Biochemist: The target is a muconolactone isomerase domain-containing protein from a Sphingobacteriaceae bacterium: MKDVFMIHFTLPEHFNSEMWDVIPAQRVVVNELLEKRVILNYSLDMDRRNLWGFMEGKDMAEINSIIRSFPIMKFVTVRIHELAFYDTAPVGLPELILN

The starting antibody Fv, numbered sequentially along each chain, is: VH: EVKLEESGGGLVQPGGSMKLSCAASGFTFEDRSMDWVRQSPEKGLEWVAEILNINNENAIHYAESVKGRFTVSRDDSKSSVYLQMNSLRAEDTGIYYCSGLTFSYWGQGTLVTVSA VL: QVVLTQSPGIMSASPGEKVTITCSASSSVYFMYWFQQKPGTSPKLWIYSTSNLASGVPARFRGSGSGTSYSLTISRMEAEDAATYYCQQGDSDPVTFGGGTKLEIK

A model of the two together, with the target as the first chain:
Amino acid sequence: MKDVFMIHFTLPEHFNSEMWDVIPAQRVVVNELLEKRVILNYSLDMDRRNLWGFMEGKDMAEINSIIRSFPIMKFVTVRIHELAFYDTAPVGLPELILN
Amino acid sequence: EVKLEESGGGLVQPGGSMKLSCAASGFTFEDRSMDWVRQSPEKGLEWVAEILNINNENAIHYAESVKGRFTVSRDDSKSSVYLQMNSLRAEDTGIYYCSGLTFSYWGQGTLVTVSA
Amino acid sequence: QVVLTQSPGIMSASPGEKVTITCSASSSVYFMYWFQQKPGTSPKLWIYSTSNLASGVPARFRGSGSGTSYSLTISRMEAEDAATYYCQQGDSDPVTFGGGTKLEIK
């Protein structure tokens, strides 16, 4: 059975050139994991200080194994939270209009 | 500058015990996970254990080959990580490295020889 | 656990020669990592996330692959490239390394 984890990456206030250089690689990594539904949600705040991810995994060890390989890890700090529950908004169907 | 330095290796008999130390500097130690990796001619590079950081309650994971015999710990006030090795076997012989920042930095290694 | 098999185990190359080292995974992984190690030294991260060169790695190095098949390529061998290269995966617990490829200069 898989649990859901919230991962909070704290980004540096100012990105040096090395950090900027890894951003394209980070996008590729994250896009692949989103497609495979390993990452459920991924978001960055407006001032680029906080990056959040929600990930499915067996346990803390599996989550850490995946995220430790992220291209940005050398530049960020990470906090991993195991969630007691994970709810998302339901998908609404378009209302059918009949004449 | 990131620096990692292992110590505590040497010669030990099978069934014996040994404790390795790794002193770190050049980064905020308590925020970072640390790993032990060993190397031998027979098995090459082999991950041994990880200890996560304070923000993840210093969670610990072991390779199956060492579980129950090895204990990893850290002392953030000394920027150090330790590997207590018990019930040592000949196959535990090798160079032991500590590694940090996602295998970006490695110490010089310390040799552990388990031989009768 | 994922077994990484490197090929060849040992090879030699003349200066200027193209070199390709392969790494085969027993099951699919998302990304591959490569380390360079010279005698008497510790491993150094060389290529991360399959195709990205670590800081200070010469542009003649290239990483590629997906799924179960990955490679490290040197476009033109130089004497300083003689070393042992290891592949590593960390997507599937536990972290595993390949057996290494010893690259020698002729």

Structural biologist: All the structures and binding changes here are computed predictions, not experimental observations.

Biochemist: The first trial pairs heavy-chain D31E and R32S. Asp31 rests against target Thr77, and Arg32 hydrogen-bonds to the backbone of target Met73 and Val76. If built, would this variant beat the starting sequence at binding?

Structural biologist: Probably not; it is predicted to fall short. No reliable bound structure emerges. Losing arginine's hydrogen bonds is a plausible cause, but the two swaps can't be separated.

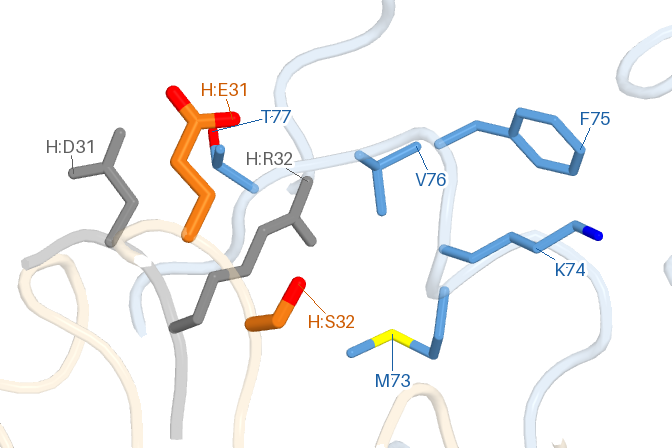
Heavy-chain D31E and R32S near target Met73 through Thr77, with old side chains gray, new ones orange and target residues blue. In every panel, a dashed line is a polar contact in that particular model; the text goes by what most predictions agree on, which may be fewer bonds.

Biochemist: Light-chain Tyr30 lies against target Leu33, Lys36 and Val38. Is binding worse or better with Y30P?

Structural biologist: Worse, by prediction, and the antibody's placement becomes uncertain. Proline removes the broad aromatic surface and restricts the loop backbone, and either could hurt.

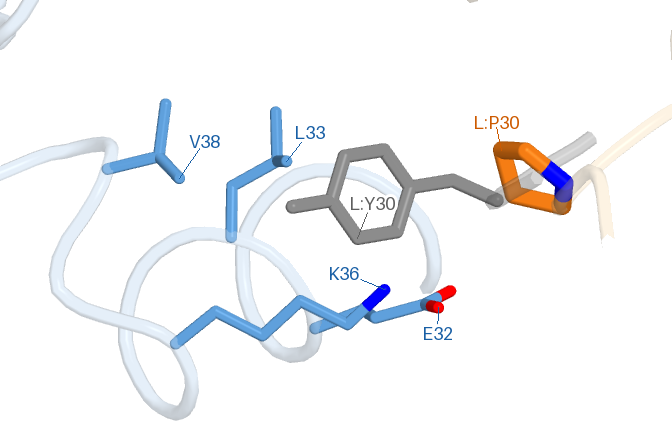
Light-chain Y30P beside target Glu32, Leu33, Lys36 and Val38.

Biochemist: Light-chain Ser49 only grazes target Val29, Ser69 and Pro71. What is the expected outcome of S49V?

Structural biologist: Likely improved binding, so this becomes the parent sequence. Valine packs against target Val29 and Pro71. These nonpolar neighbors probably suit its branched hydrocarbon better than serine's small hydroxyl.

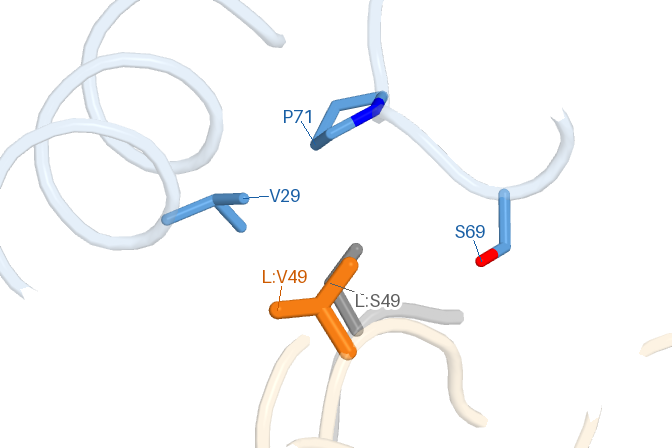
Light-chain S49V among target Val29, Ser69 and Pro71.

Biochemist: Heavy-chain Thr102 touches target Arg68 and hydrogen-bonds to its backbone, while light-chain Asn52 hardly reaches target Ala25. Imagine making both T102Y and N52F. How would affinity compare?

Structural biologist: Predicted affinity is much higher, and both swaps carry forward. Heavy-chain Tyr102 gives up the hydrogen bond but lies against target Arg68 and Ser69. Light-chain Phe52 covers Pro24, Ala25 and Val28 on a target helix. Both rings plausibly bury more surface, though neither can take sole credit.

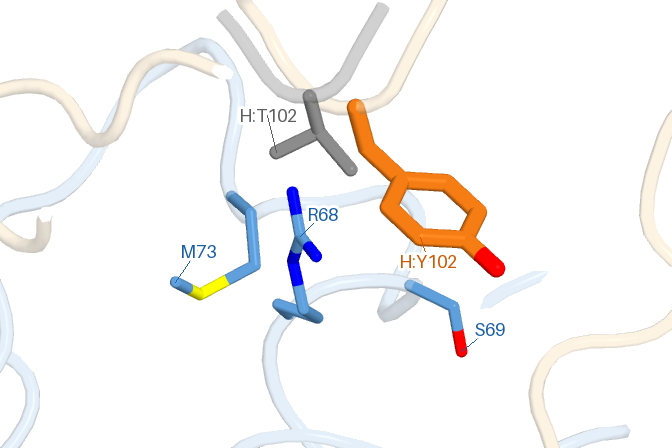
Heavy-chain T102Y with target Arg68, Ser69 and Met73.

Biochemist: Light-chain Tyr33 hydrogen-bonds to the side chain and backbone of target Ser69. Would a Y33R variant bind better than the parent sequence?

Structural biologist: Probably not; they are predicted to be even, so tyrosine stays. The arginine bonds to the backbone of target Arg68 instead, while heavy-chain Asp35 loses its salt bridge to that residue. The gains and losses may cancel.

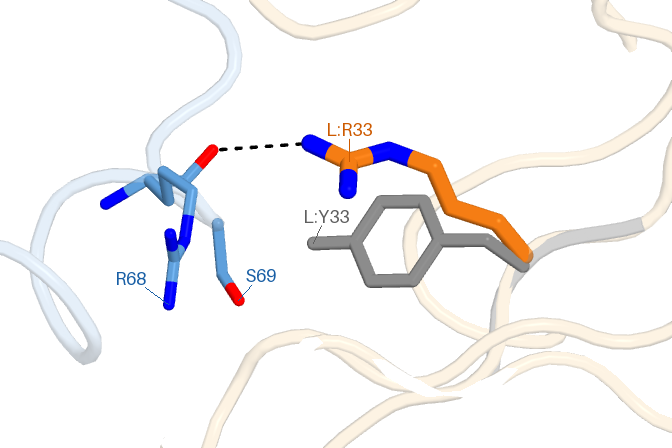
Light-chain Y33R next to target Arg68 and Ser69.

Biochemist: Light-chain Phe52 covers target Pro24, Ala25 and Val28, and the backbone of light-chain Gly90 hydrogen-bonds to target Ser65. Do F52I and G90A together make binding worse or better?

Structural biologist: Far worse, as modelled. There is no dependable structure to inspect. Isoleucine may cover the helix less well than a flat ring, or alanine may crowd a spot that suits glycine.

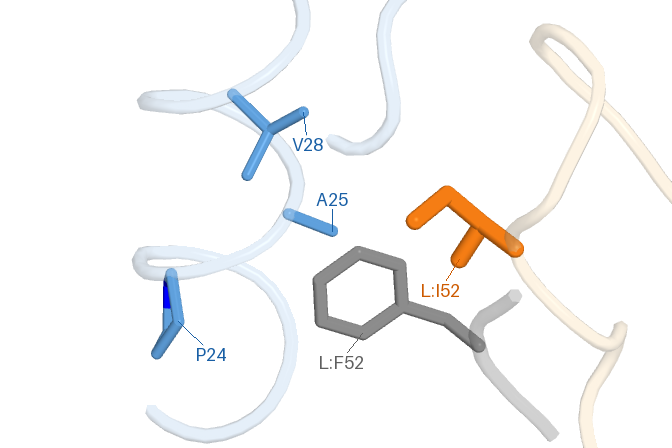
Light-chain F52I facing target Pro24, Ala25 and Val28.

Biochemist: Heavy-chain Tyr102 contacts target Arg68 and Ser69, and light-chain Tyr30 now contacts target Glu32, Leu33, Lys36 and Val38. What should we expect from Y102L with Y30F?

Structural biologist: Binding is likely to be severely impaired. Both replacements touch the same target residues as before, so the contacts don't explain it. At least one tyrosine seems to offer something its substitute lacks, perhaps shape or a hydroxyl.

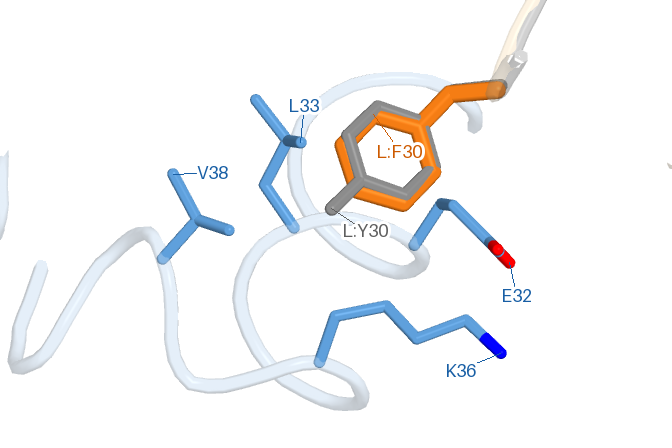
Light-chain Y30F alongside target Glu32, Leu33, Lys36 and Val38.

Biochemist: Suppose the only change is light-chain F52K, replacing the ring over target Pro24, Ala25 and Val28. How would affinity compare with the parent sequence?

Structural biologist: Computed affinity is much lower, with no trustworthy binding arrangement. This swap isolates the position, and it suggests that the nonpolar patch favors a hydrophobic ring over a flexible, charged side chain.

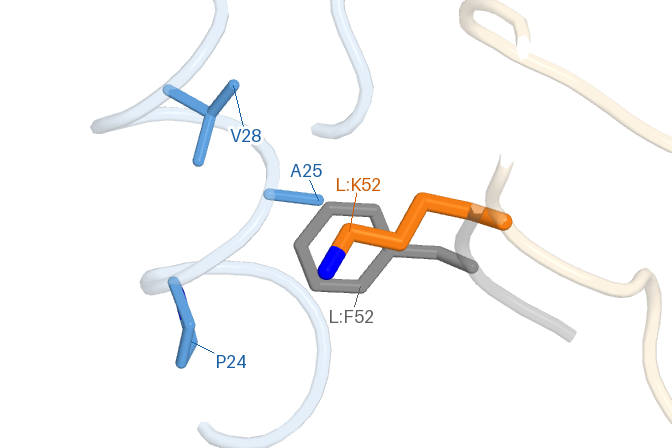
Light-chain F52K near target Pro24, Ala25 and Val28.

Biochemist: Heavy-chain Leu101 touches target Lys74, and light-chain Gly90 has its backbone bond to target Ser65. Would a variant with L101V and G90F outdo the parent sequence?

Structural biologist: Probably not; it is predicted to fall far short. The valine still touches target Lys74, and the phenylalanine meets target Arg68 and Ser69, with a backbone hydrogen bond to the former. Target Arg68 switches its salt bridge from heavy-chain Asp35 to light-chain Asp93. The bulky ring may be disturbing that network, though the valine could share the blame.

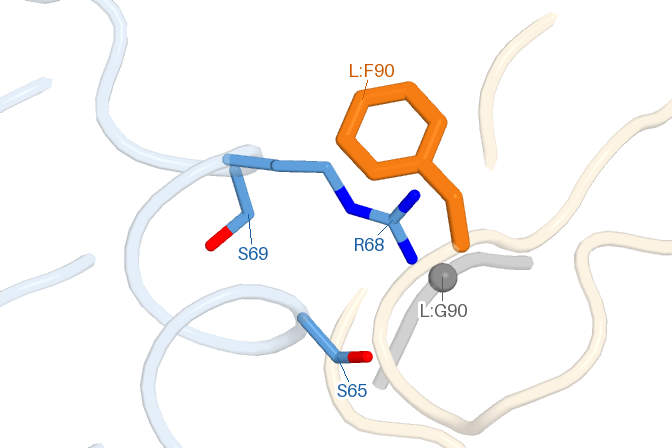
Light-chain G90F with target Ser65, Arg68 and Ser69.

Biochemist: Heavy-chain Asp35 forms that salt bridge with target Arg68, and light-chain Val49 sits against target Val29 and Pro71. Is binding worse or better with D35E plus V49P?

Structural biologist: Much worse, according to the prediction. Proline keeps valine's partners, but glutamate makes no stable target contact, and target Arg68 again pairs with light-chain Asp93. The acid's length may matter as well as its charge, or proline may strain its loop.

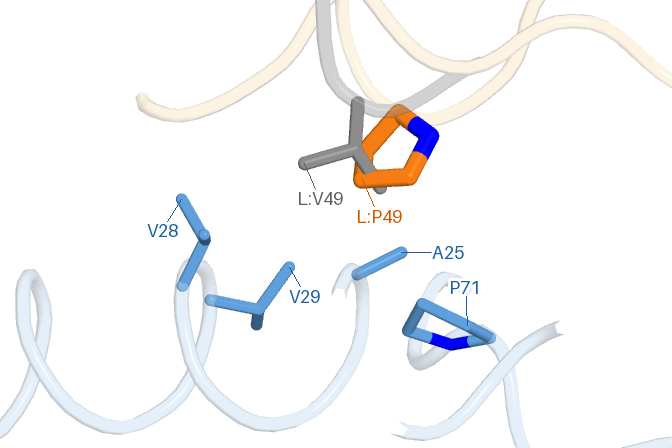
Light-chain V49P beside target Ala25, Val28, Val29 and Pro71.

Biochemist: Heavy-chain Asn55 only brushes target Thr77, Val78 and Arg79 at this point. What is the expected result of N55W?

Structural biologist: Likely comparable binding, so it isn't kept. Tryptophan leans on target Arg79 and hydrogen-bonds to it through its own backbone, while light-chain Tyr30 loses touch with target Glu32. Added local contact needn't bring a net gain.

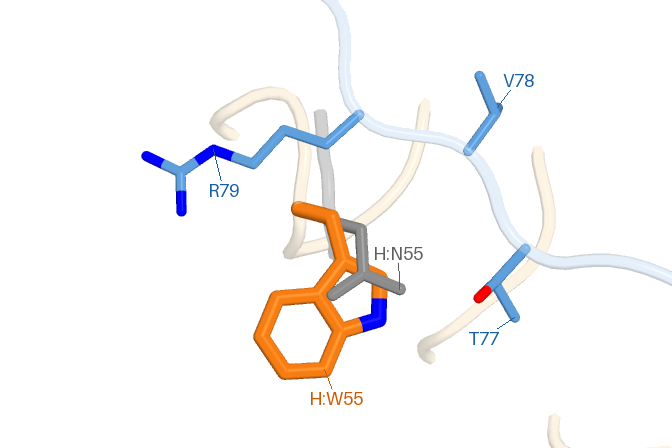
Heavy-chain N55W along target Thr77, Val78 and Arg79.

Biochemist: Picture the parent sequence with just heavy-chain L101G, removing the leucine that rests on target Lys74. Where would its affinity stand?

Structural biologist: Higher, by prediction, making this the new parent sequence. Glycine scarcely meets target Lys74, but heavy-chain Arg32 now packs there. Heavy-chain Ile54 reaches target Ile80, and heavy-chain Asn55 bonds to that residue's backbone, although light-chain hydrogen bonds to target Ser65 and Ser69 disappear. Extra room or flexibility may let the heavy chain settle more favorably.

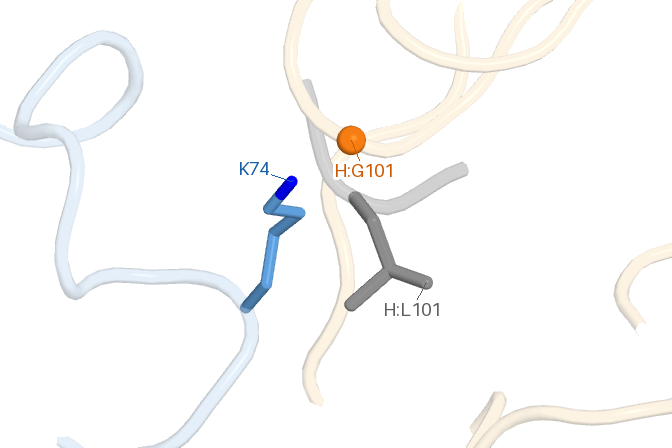
Heavy-chain L101G next to target Lys74.

Biochemist: Light-chain Asp91 has no consistent contact with the target. If D91E were built, would it bind better?

Structural biologist: Probably not; the prediction puts them level, and aspartate stays. The longer glutamate just skims target Ser65, apparently too little to matter.

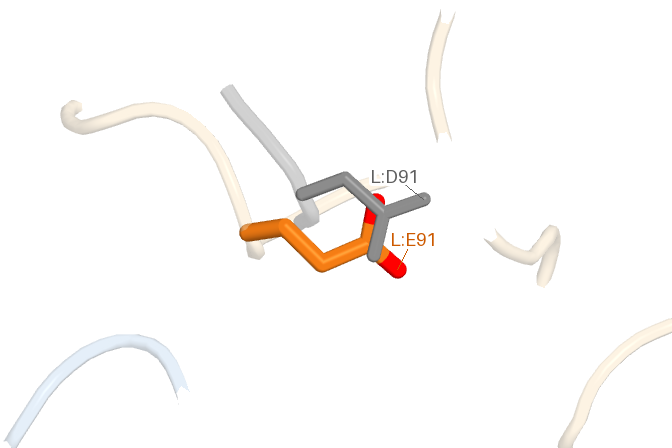
Light-chain D91E, with no target residue near enough to be shown.

Biochemist: Heavy-chain Tyr105 lies against target Lys74. Does Y105T weaken or strengthen binding?

Structural biologist: Neither; predicted binding is about unchanged, and the parent sequence stands. Threonine makes no lasting target contact, which suggests that this ring contributes little.

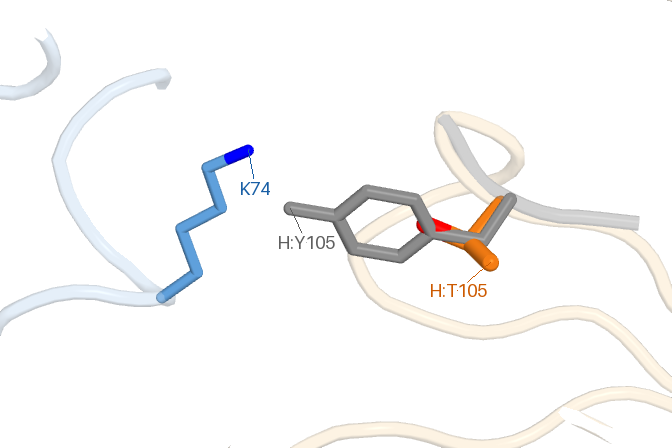
Heavy-chain Y105T near target Lys74.

Biochemist: Heavy-chain Arg32 now packs against target Lys74 and hydrogen-bonds to the target backbone at Lys74 and Val76. What is the outlook for R32E?

Structural biologist: Binding is likely impaired. Glutamate still touches target Lys74, but the backbone bonds vanish, as do heavy-chain contacts with target Thr77 and Ile80. An acid beside a lysine looks attractive, yet it can't donate hydrogen bonds to carbonyls as arginine does, which probably matters more here.

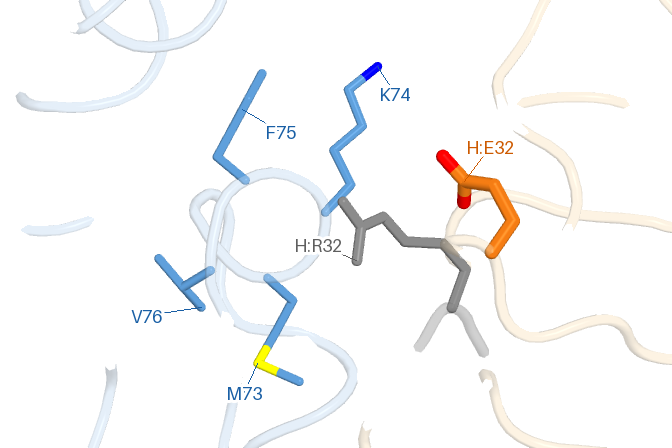
Heavy-chain R32E by target Met73, Lys74, Phe75 and Val76.

Biochemist: Heavy-chain Asn55 now touches target Ile80 and bonds to its backbone. With N55G as the sole difference, how would affinity compare?

Structural biologist: Modelled affinity is roughly unchanged, and the swap isn't adopted. Glycine has only glancing contact with target Val78, Arg79 and Ile80. With both tryptophan and glycine tolerated, this side chain seems unimportant.

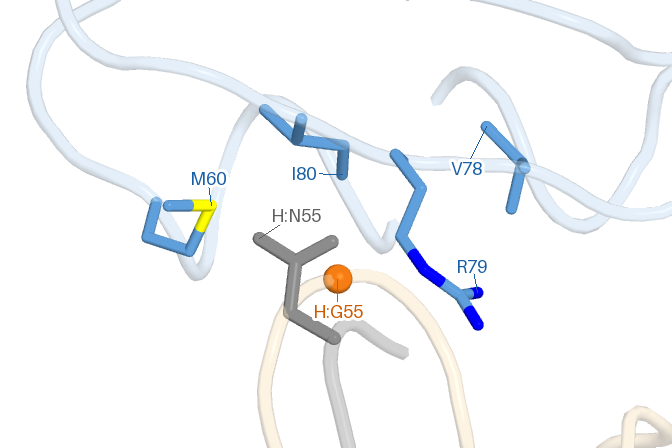
Heavy-chain N55G with target Met60, Val78, Arg79 and Ile80.

Biochemist: Light-chain Phe31 sits against target Val29 and Glu32. Would an F31Y variant beat the parent sequence?

Structural biologist: Probably not; it is expected to bind less well. Tyrosine keeps the contact with target Val29 but loses Glu32. Its hydroxyl may be awkward to accommodate, shifting the ring.

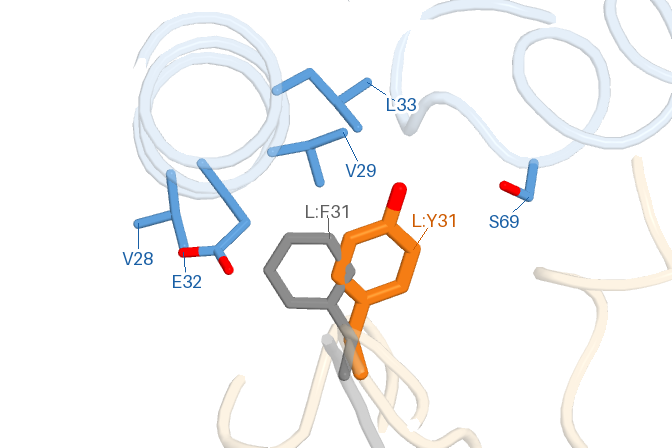
Light-chain F31Y among target Val28, Val29, Glu32, Leu33 and Ser69.

Biochemist: Light-chain Tyr33 now makes only faint contact with target Ser69. Is binding worse or better with Y33D?

Structural biologist: Far worse, the prediction says. Aspartate holds no steady target contact, and heavy-chain Ile54 and Asn55 let go of target Ile80, despite some gains elsewhere. Since arginine is tolerated in an earlier parent sequence, this position may need bulk, or may disfavor another negative charge near the acids that hold target Arg68.

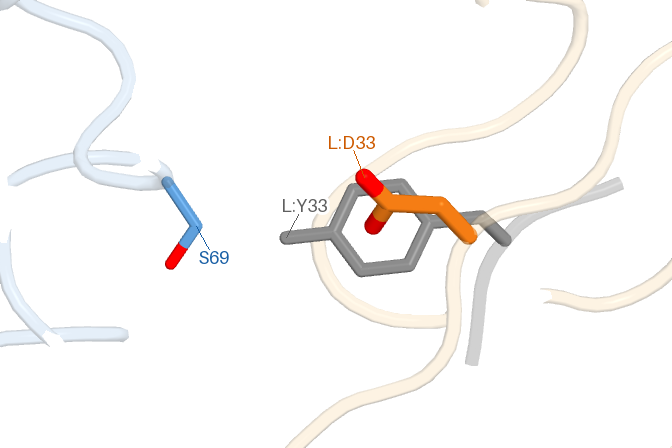
Light-chain Y33D beside target Ser69.

Biochemist: Which design comes out best overall?

Structural biologist: The one with heavy-chain L101G and T102Y and light-chain S49V and N52F, predicted to bind far better than the start: VH: EVKLEESGGGLVQPGGSMKLSCAASGFTFEDRSMDWVRQSPEKGLEWVAEILNINNENAIHYAESVKGRFTVSRDDSKSSVYLQMNSLRAEDTGIYYCSGGYFSYWGQGTLVTVSA VL: QVVLTQSPGIMSASPGEKVTITCSASSSVYFMYWFQQKPGTSPKLWIYVTSFLASGVPARFRGSGSGTSYSLTISRMEAEDAATYYCQQGDSDPVTFGGGTKLEIK

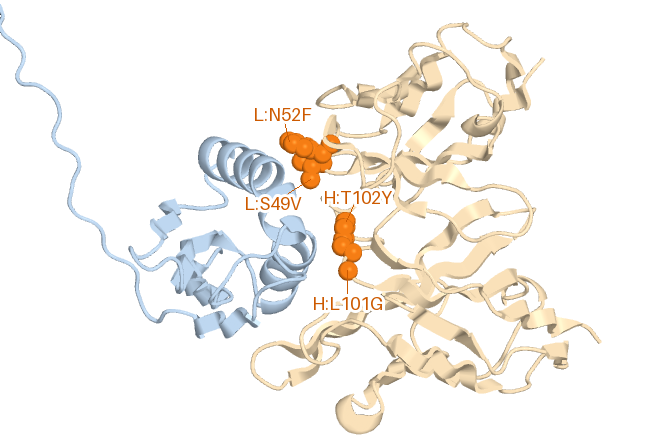
The whole final complex, with the target pale blue, the antibody pale orange and side chains that differ from the start as orange spheres.

Biochemist: So what does this target want from a binder?

Structural biologist: The predictions favor nonpolar cover for the target helix bearing Pro24, Ala25, Val28 and Val29, supplied by light-chain Val49, Phe52 and Phe31, with light-chain Tyr30 farther along. Around target Arg68, they favor salt bridges from heavy-chain Asp35 and Glu50 and the ring of heavy-chain Tyr102, though no single swap isolates these. At the target's Lys74 loop, they favor heavy-chain Arg32 as a hydrogen-bond donor, with heavy-chain Gly101 apparently making room.

They disfavor lysine at light-chain 52, proline at light-chain 30, tyrosine at light-chain 31, and acids at light-chain 33 or heavy-chain 32. Enlarging light-chain Gly90 also looks risky, though that evidence comes only from paired swaps. Heavy-chain 55 and 105 and light-chain 91 accept the swaps tried with little change in predicted binding.